# Editing a minibinder against a Frankiaceae regulator

The target is a putative transcriptional regulator from Frankiaceae.

Target sequence: MGASGSGAPAELLALVDLLGRRHALAVFWCLRGGSSSFRALVARVGASESQLSQRARELREAGLVEVDEAGEYRLTSHGRRLLGVLEPLAGWAGEWASLSPRQRTPKGSASQAADEPYS

Starting binder: HRTPEEQAAAIREMYRQIGEQLEIFIREAGVLFEDLHEELERLEREGASEEEKERATLRALATLEDLFRHLKRQLRRAIAAAQ

Structure prediction before any mutation:
């Protein structure tokens, strides 16, 4: 990790790896509003019980998800902090992607601009 | 056995590649979320159920997982090349 002088890239890789696992983001999103039983998560995510069980375990091991005293899954405080990082990034990226290509890159044929926008 | 100069160059190239891949990821994620936003607005106008809107969101998240998986592969390549 840090031994190669690239600790931050390795930590980024680990986070990206976790978030790219099947159903990981779906579980994360489903828990954003509160806790959920395992059965409800399976139903909402549309995963097999085996897939969901494995993913939930990995998210728990990463400290992003926990099981409360009632046996329900929830985001940890660390998981909510990650959600707070990801949500603004997605919003910014969406606004940036919707900007005219002229504002970010030179105008091209792909910006045929249906009906030639007002400017 | 790399010299200090060669190692510094390899690290610079690693960070250049990481930055490039992050930019691609951010742009593609942005398009994905804009498309989802438009789809959710359309579903709302059509009177779609909450289940239909949630299903659309979960499909977009599955695509985002794919984007993260691609990013993972590119970061792994960049890091390995610097070692």
């Amino acid at each position: 990790m840090g031994a190669s002088g690239s600790g931050a890239p390795a930590e980024l890789l680990a986070l990206v790896d976790l978030l790219g696992r099947r159903h990981a983001l779906a579980v994360f999103w489903c828990l954003r509003g509160g806790s959920s039983s395992f059965r409800a998560l399976v139903a909402r995510v549309g995963a097999s019980e085996s897939q969901l069980s494995q993913r939930a375990r990995e998210l728990r091991e990463a400290g992003l998800v926990e099981v409360d005293e009632a046996g329900e899954y929830r985001l940890t405080s660390h998981g909510r902090r990650l959600l707070g990082v990801l949500e603004p990034l997605a919003g910014w990226a969406g606004e940036w992607a919707s900007l005219s290509p002229r504002q970010r890159t030179p105008k091209g044929s792909a910006s045929q601009a249906a009906d030639e926008p007002y400017s | 056995h790399r010299t200090p100069e060669e190692q510094a160059a390899a690290i610079r190239e690693m960070y250049r590649q990481i930055g490039e891949q992050l930019e691609i990821f951010i742009r593609e994620a942005g398009v994905l979320f804009e498309d989802l936003h438009e789809e959710l607005e359309r579903l709302e106008r059509e009177g779609a159920s909450e289940e239909e809107k949630e299903r659309a969101t979960l499909r977009a998240l599955a695509t985002l997982e794919d984007l993260f998986r691609h990013l993972k592969r590119q970061l792994r390549r960049a890091i390995a090349a610097a070692q």

All structures and binding changes here are computed predictions, with no measurement to confirm them.

## The face along binder helix 2

Q: In the starting design, our first baseline, R27 rests on target W96 and F68 on target V16, L19 and L25. Is R27E/F68I expected to enhance or reduce affinity?

A: It is expected to reduce it, and the binder cannot be placed reliably. Either the charge reversal or the loss of the aromatic ring could be responsible.

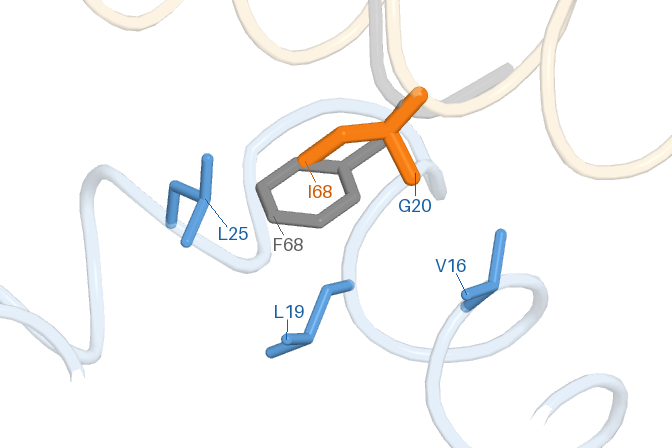
F68I beside target V16, L19 and L25, with the old side chain gray, the new one orange and target residues blue. Only one of the repeated predictions is pictured each time, with dashes for its possible hydrogen bonds; the discussion ignores those that don't recur across predictions.

Q: Binder L75 sits against target L12, L13 and V16. How would binding shift with L75S?

A: It would likely weaken greatly, and no dependable pose emerges. A small, polar serine probably cannot cover this hydrophobic patch as leucine does.

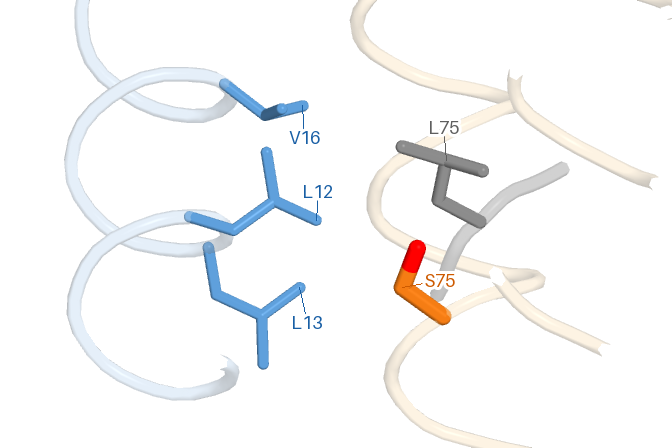
L75S beside target L12, L13 and V16.

Q: Binder E23 grazes target W96, while L61 lies against target L25 and W29. In which direction does E23R/L61K move affinity?

A: Downward; affinity likely drops sharply, leaving the pose uncertain. Burying a charged lysine among hydrophobic side chains is a plausible cause, although E23R may contribute.

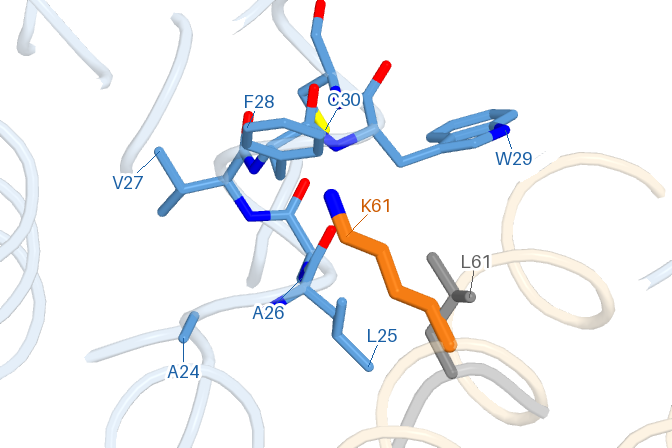
L61K, overlaid on the earlier pose, near target L25 and W29.

Q: Binder F33 contacts target A90. Binder E65 nestles by target G20 and R22 and hydrogen-bonds to the backbone of H23, A24 and L25. How does F33P/E65H compare with the baseline?

A: It is predicted to fall far short, with no trustworthy placement. Proline can disrupt helix 1, and histidine is a poor substitute for a carboxylate accepting backbone hydrogen bonds. Either could explain the loss.

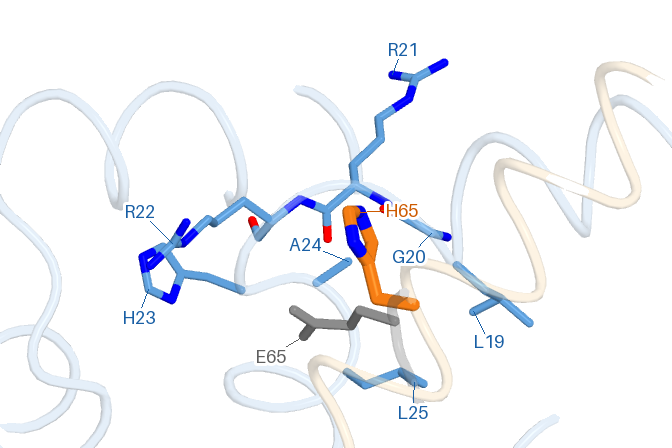
E65H, overlaid on the earlier pose, near target H23, A24 and L25.

Q: Binder E54 touches target W29 and forms a salt bridge with R44, while binder L61 covers target L25 and W29. Should we expect E54A/L61A to enhance or reduce affinity?

A: We should expect a large reduction, and the bound position is unresolved. Alanine supplies neither the charge nor the hydrophobic bulk, but this round cannot separate those costs.

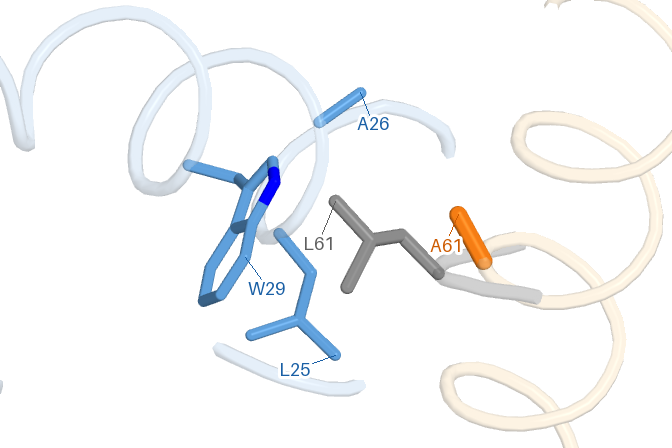
L61A beside target L25, A26 and W29.

Q: Binder H37 has no stable target contact, and L58 meets target A26 and W29. What would H37E/L58F do to binding?

A: It would probably strengthen greatly, making this the new baseline. F58 keeps the old contacts and adds target C30, R44 and V45, while E37 brushes target G94. Binder R69 now meets target G20, and E65 loses its contact with target H23's surface and its hydrogen bond to A24. The broader ring might help, but neither edit is tested alone here.

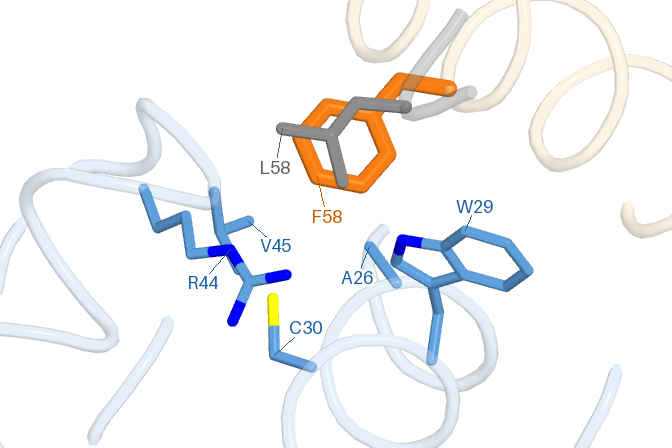
L58F among target A26, W29, C30, R44 and V45.

## Around target D17 and R44

Q: Binder Y15 leans on target P9, while K72 touches target L13 and forms a salt bridge with D17. Which way does Y15I/K72I shift affinity?

A: Downward; it likely drops a long way. I15 loses steady contact, I72 meets target L13, V16 and D17, and the pose moves. Binder E65 recovers its lost contacts and R76 pairs with target D17, but binder M14 leaves target P9, and L75 leaves target L12 and V16. That lost hydrophobic packing may outweigh the gains.

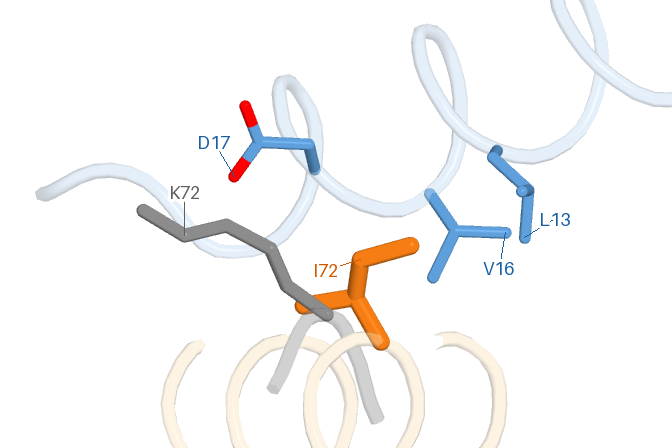
K72I beside target L13, V16 and D17.

Q: K72A alone also removes the lysine that touches target L13 and pairs with D17. How does this variant compare with the baseline?

A: It is predicted to outperform it, and the edit is kept. A72 fits against target V16 and D17, binder R76 takes over the salt bridge, and E65 regains its interactions with target H23 and A24. A small side chain may let the helix settle while a neighbor supplies the charge.

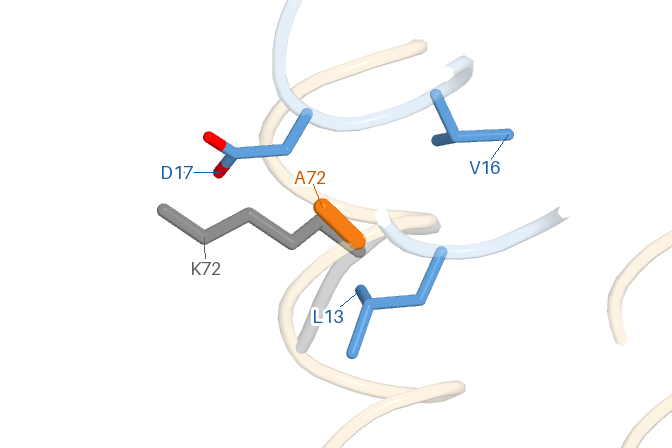
K72A beside target L13, V16 and D17.

Q: Binder E54 and D66 form salt bridges with target R44 and R22, respectively. Is E54N/D66A expected to enhance or reduce affinity?

A: It is expected to reduce it severely. Neither new residue holds a steady contact, and binder E65 loses some contact with target H23. These arginines seem to favor acidic partners, though each bridge's share is unknown.

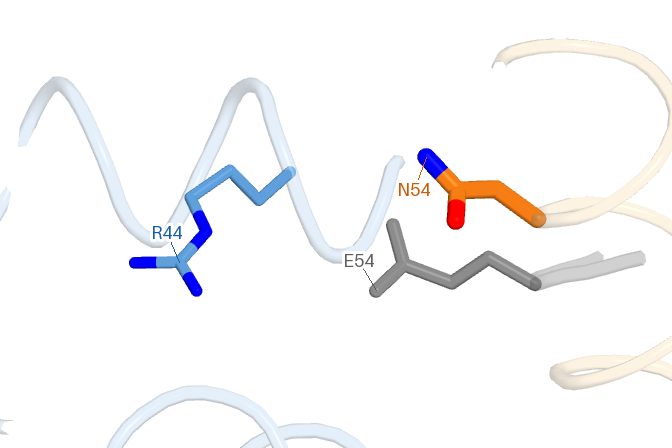
E54N near target R44.

## Helix 1 and the ends of the interface

Q: Binder I26 now only skims target L89. How would binding shift with I26M?

A: It would probably not shift, so the baseline stands. Methionine makes fuller contact with target L89, to no evident benefit.

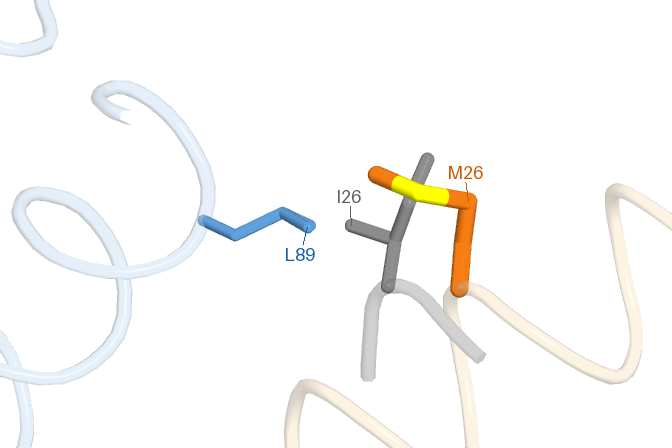
I26M beside target L89.

Q: Binder E34 lightly touches target A97, as I26 does target L89. Which way does I26M/E34R move affinity?

A: Neither way; affinity is likely about unchanged, and the pair is set aside. M26 now lies against target W92, while R34 finds no lasting partner and so presumably adds little.

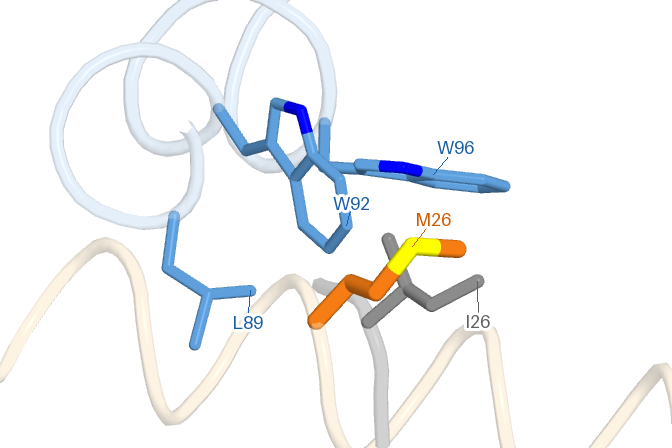
I26M near target L89, W92 and W96.

Q: Binder A72 sits against target V16 and D17, and R77 has no steady contact. How does A72K/R77K measure up to the baseline?

A: It is predicted to fall short. K72 reclaims target L13 and the D17 salt bridge, while K77 stays unengaged. The pose shifts, binder R76 loses its bridge, and E65 loses some contact with target H23. This mirrors the K72A round, suggesting that the lysine at 72 is the cause.

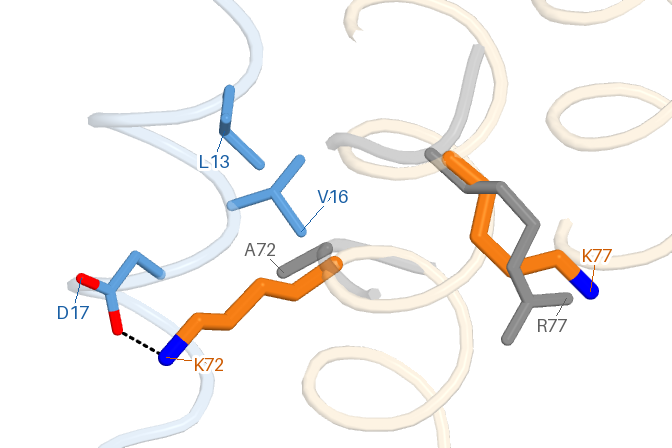
A72K/R77K near target L13, V16 and D17, with the old binder overlaid on the new pose.

Q: Near the end of helix 2, binder I79 contacts target P9 and L13. Do we expect I79V to enhance or reduce affinity?

A: We expect a reduction. Valine loses target L13 and only grazes P9, so isoleucine's extra carbon probably provides the necessary reach.

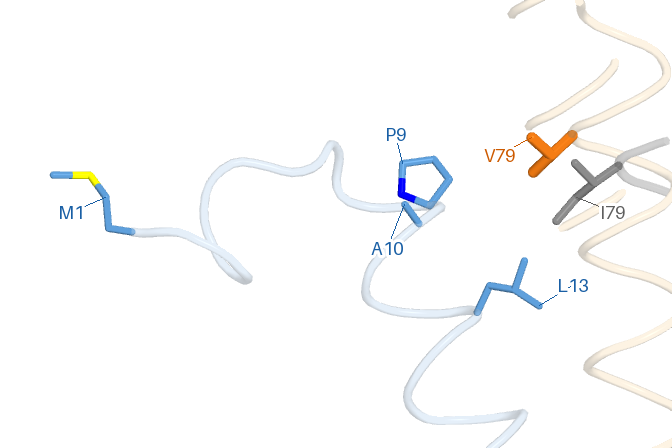
I79V beside target P9 and L13.

Q: Binder D35, on helix 1, makes no consistent target contact. How would binding respond to D35H?

A: It would probably stay about the same, and the edit is dropped. Histidine does not engage the target either, which may explain the indifference.

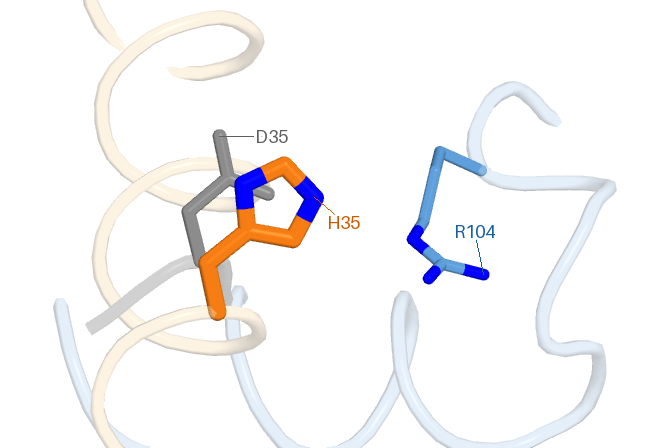
D35H shown with target R104.

## Around target R22 and W29

Q: Binder I26 brushes target L89, and A62 brushes target R22. In which direction does I26A/A62R shift affinity?

A: In neither; affinity likely holds roughly steady, and the baseline stays. A26 still grazes target L89. R62 brings positive charge close to target R22, and binder E65 loses some contact with target H23 along with its hydrogen bonds to A24 and L25. The contacts do not explain why this is tolerated.

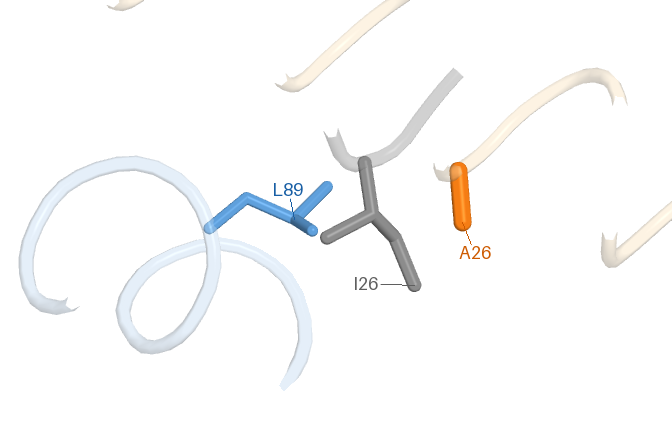
I26A beside target L89.

Q: Binder F58 spans target A26, W29, C30 and R44. How does the reversal F58L compare with the baseline?

A: It is predicted to match it closely, and F58 is retained. Leucine reaches only target A26 and W29, so the ring's extra contacts seem dispensable in this background. We therefore cannot simply credit the large H37E/L58F gain to phenylalanine.

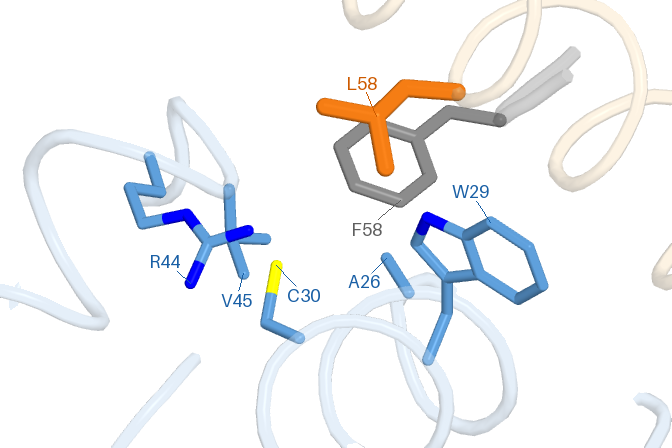
F58L among target A26, W29, C30, R44 and V45.

## Around target L89 and A97

Q: Binder I26 and E34 make only glancing contact with target L89 and A97, respectively. Is I26L/E34R expected to enhance or reduce affinity?

A: It is expected to enhance it, and both edits join the baseline. L26 settles against target L89, while R34 lies along target A97 and S98 and hydrogen-bonds to the A97 backbone. Since E34R brought no gain alongside M26, the benefit may come from leucine or from the combination.

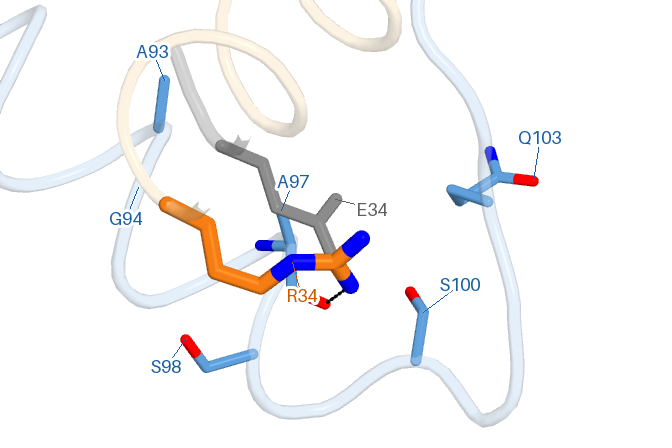
E34R beside target A97 and S98.

Q: Binder V31 rests against Q103 in a target loop. How would binding shift with V31L?

A: It would probably not shift, so valine stays. L31 contacts target A97 instead, and binder R34 loses its hydrogen bond there. The changes may cancel, or both may matter little.

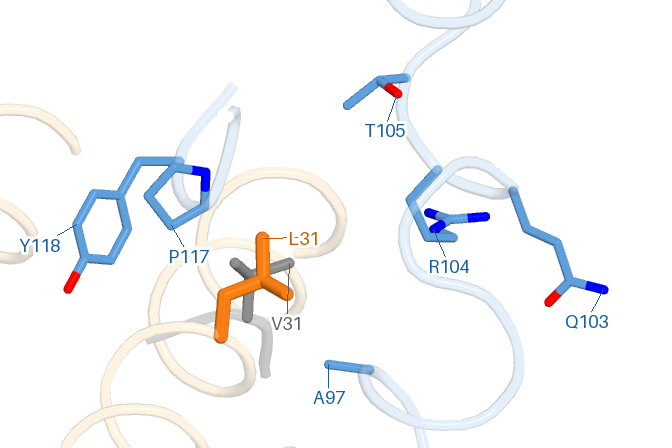
V31L near target A97 and Q103.

## What this target wants

The best design carries I26L/E34R/H37E/L58F/K72A and is predicted to bind far better than the starting one, with a confidently modelled interface.

Final binder: HRTPEEQAAAIREMYRQIGEQLEIFLREAGVLFRDLEEELERLEREGASEEEKERATFRALATLEDLFRHLARQLRRAIAAAQ

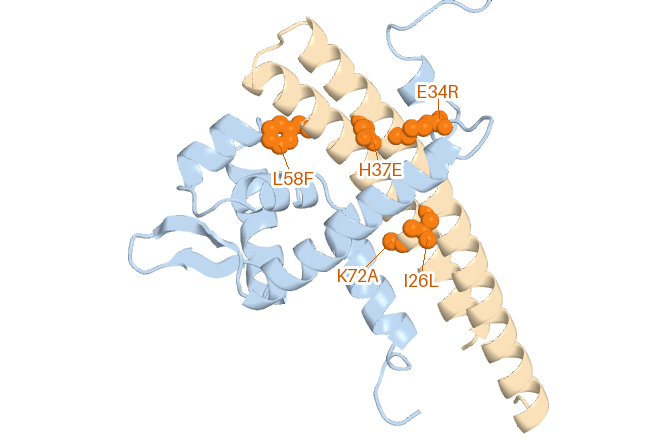
The final complex, with the target pale blue, the binder pale orange and side chains that differ from the start as orange spheres.

The predictions favor a hydrophobic stripe along binder helix 2: L75 and I79 against the target's P9 to V16 stretch, F68 by target V16, L19 and L25, and L61 by target L25 and W29. Position 58 accepts leucine or phenylalanine. They also favor acidic binder residues nearby, with E65 facing the target backbone around H23 to A26, E54 facing target R44 and possibly D66 facing target R22. Support for these acids, L61 and F68 comes only from paired edits.

At binder position 72, the predictions prefer a small alanine, leaving R76 to pair with target D17. On helix 1 they favor L26 together with R34, while positions 31 and 35 tolerate the edits tried. They argue against shortening or adding polarity at 61, 75 or 79 in the ways tested, removing the acids, or restoring lysine at 72. Extra contacts alone do not guarantee better predicted binding.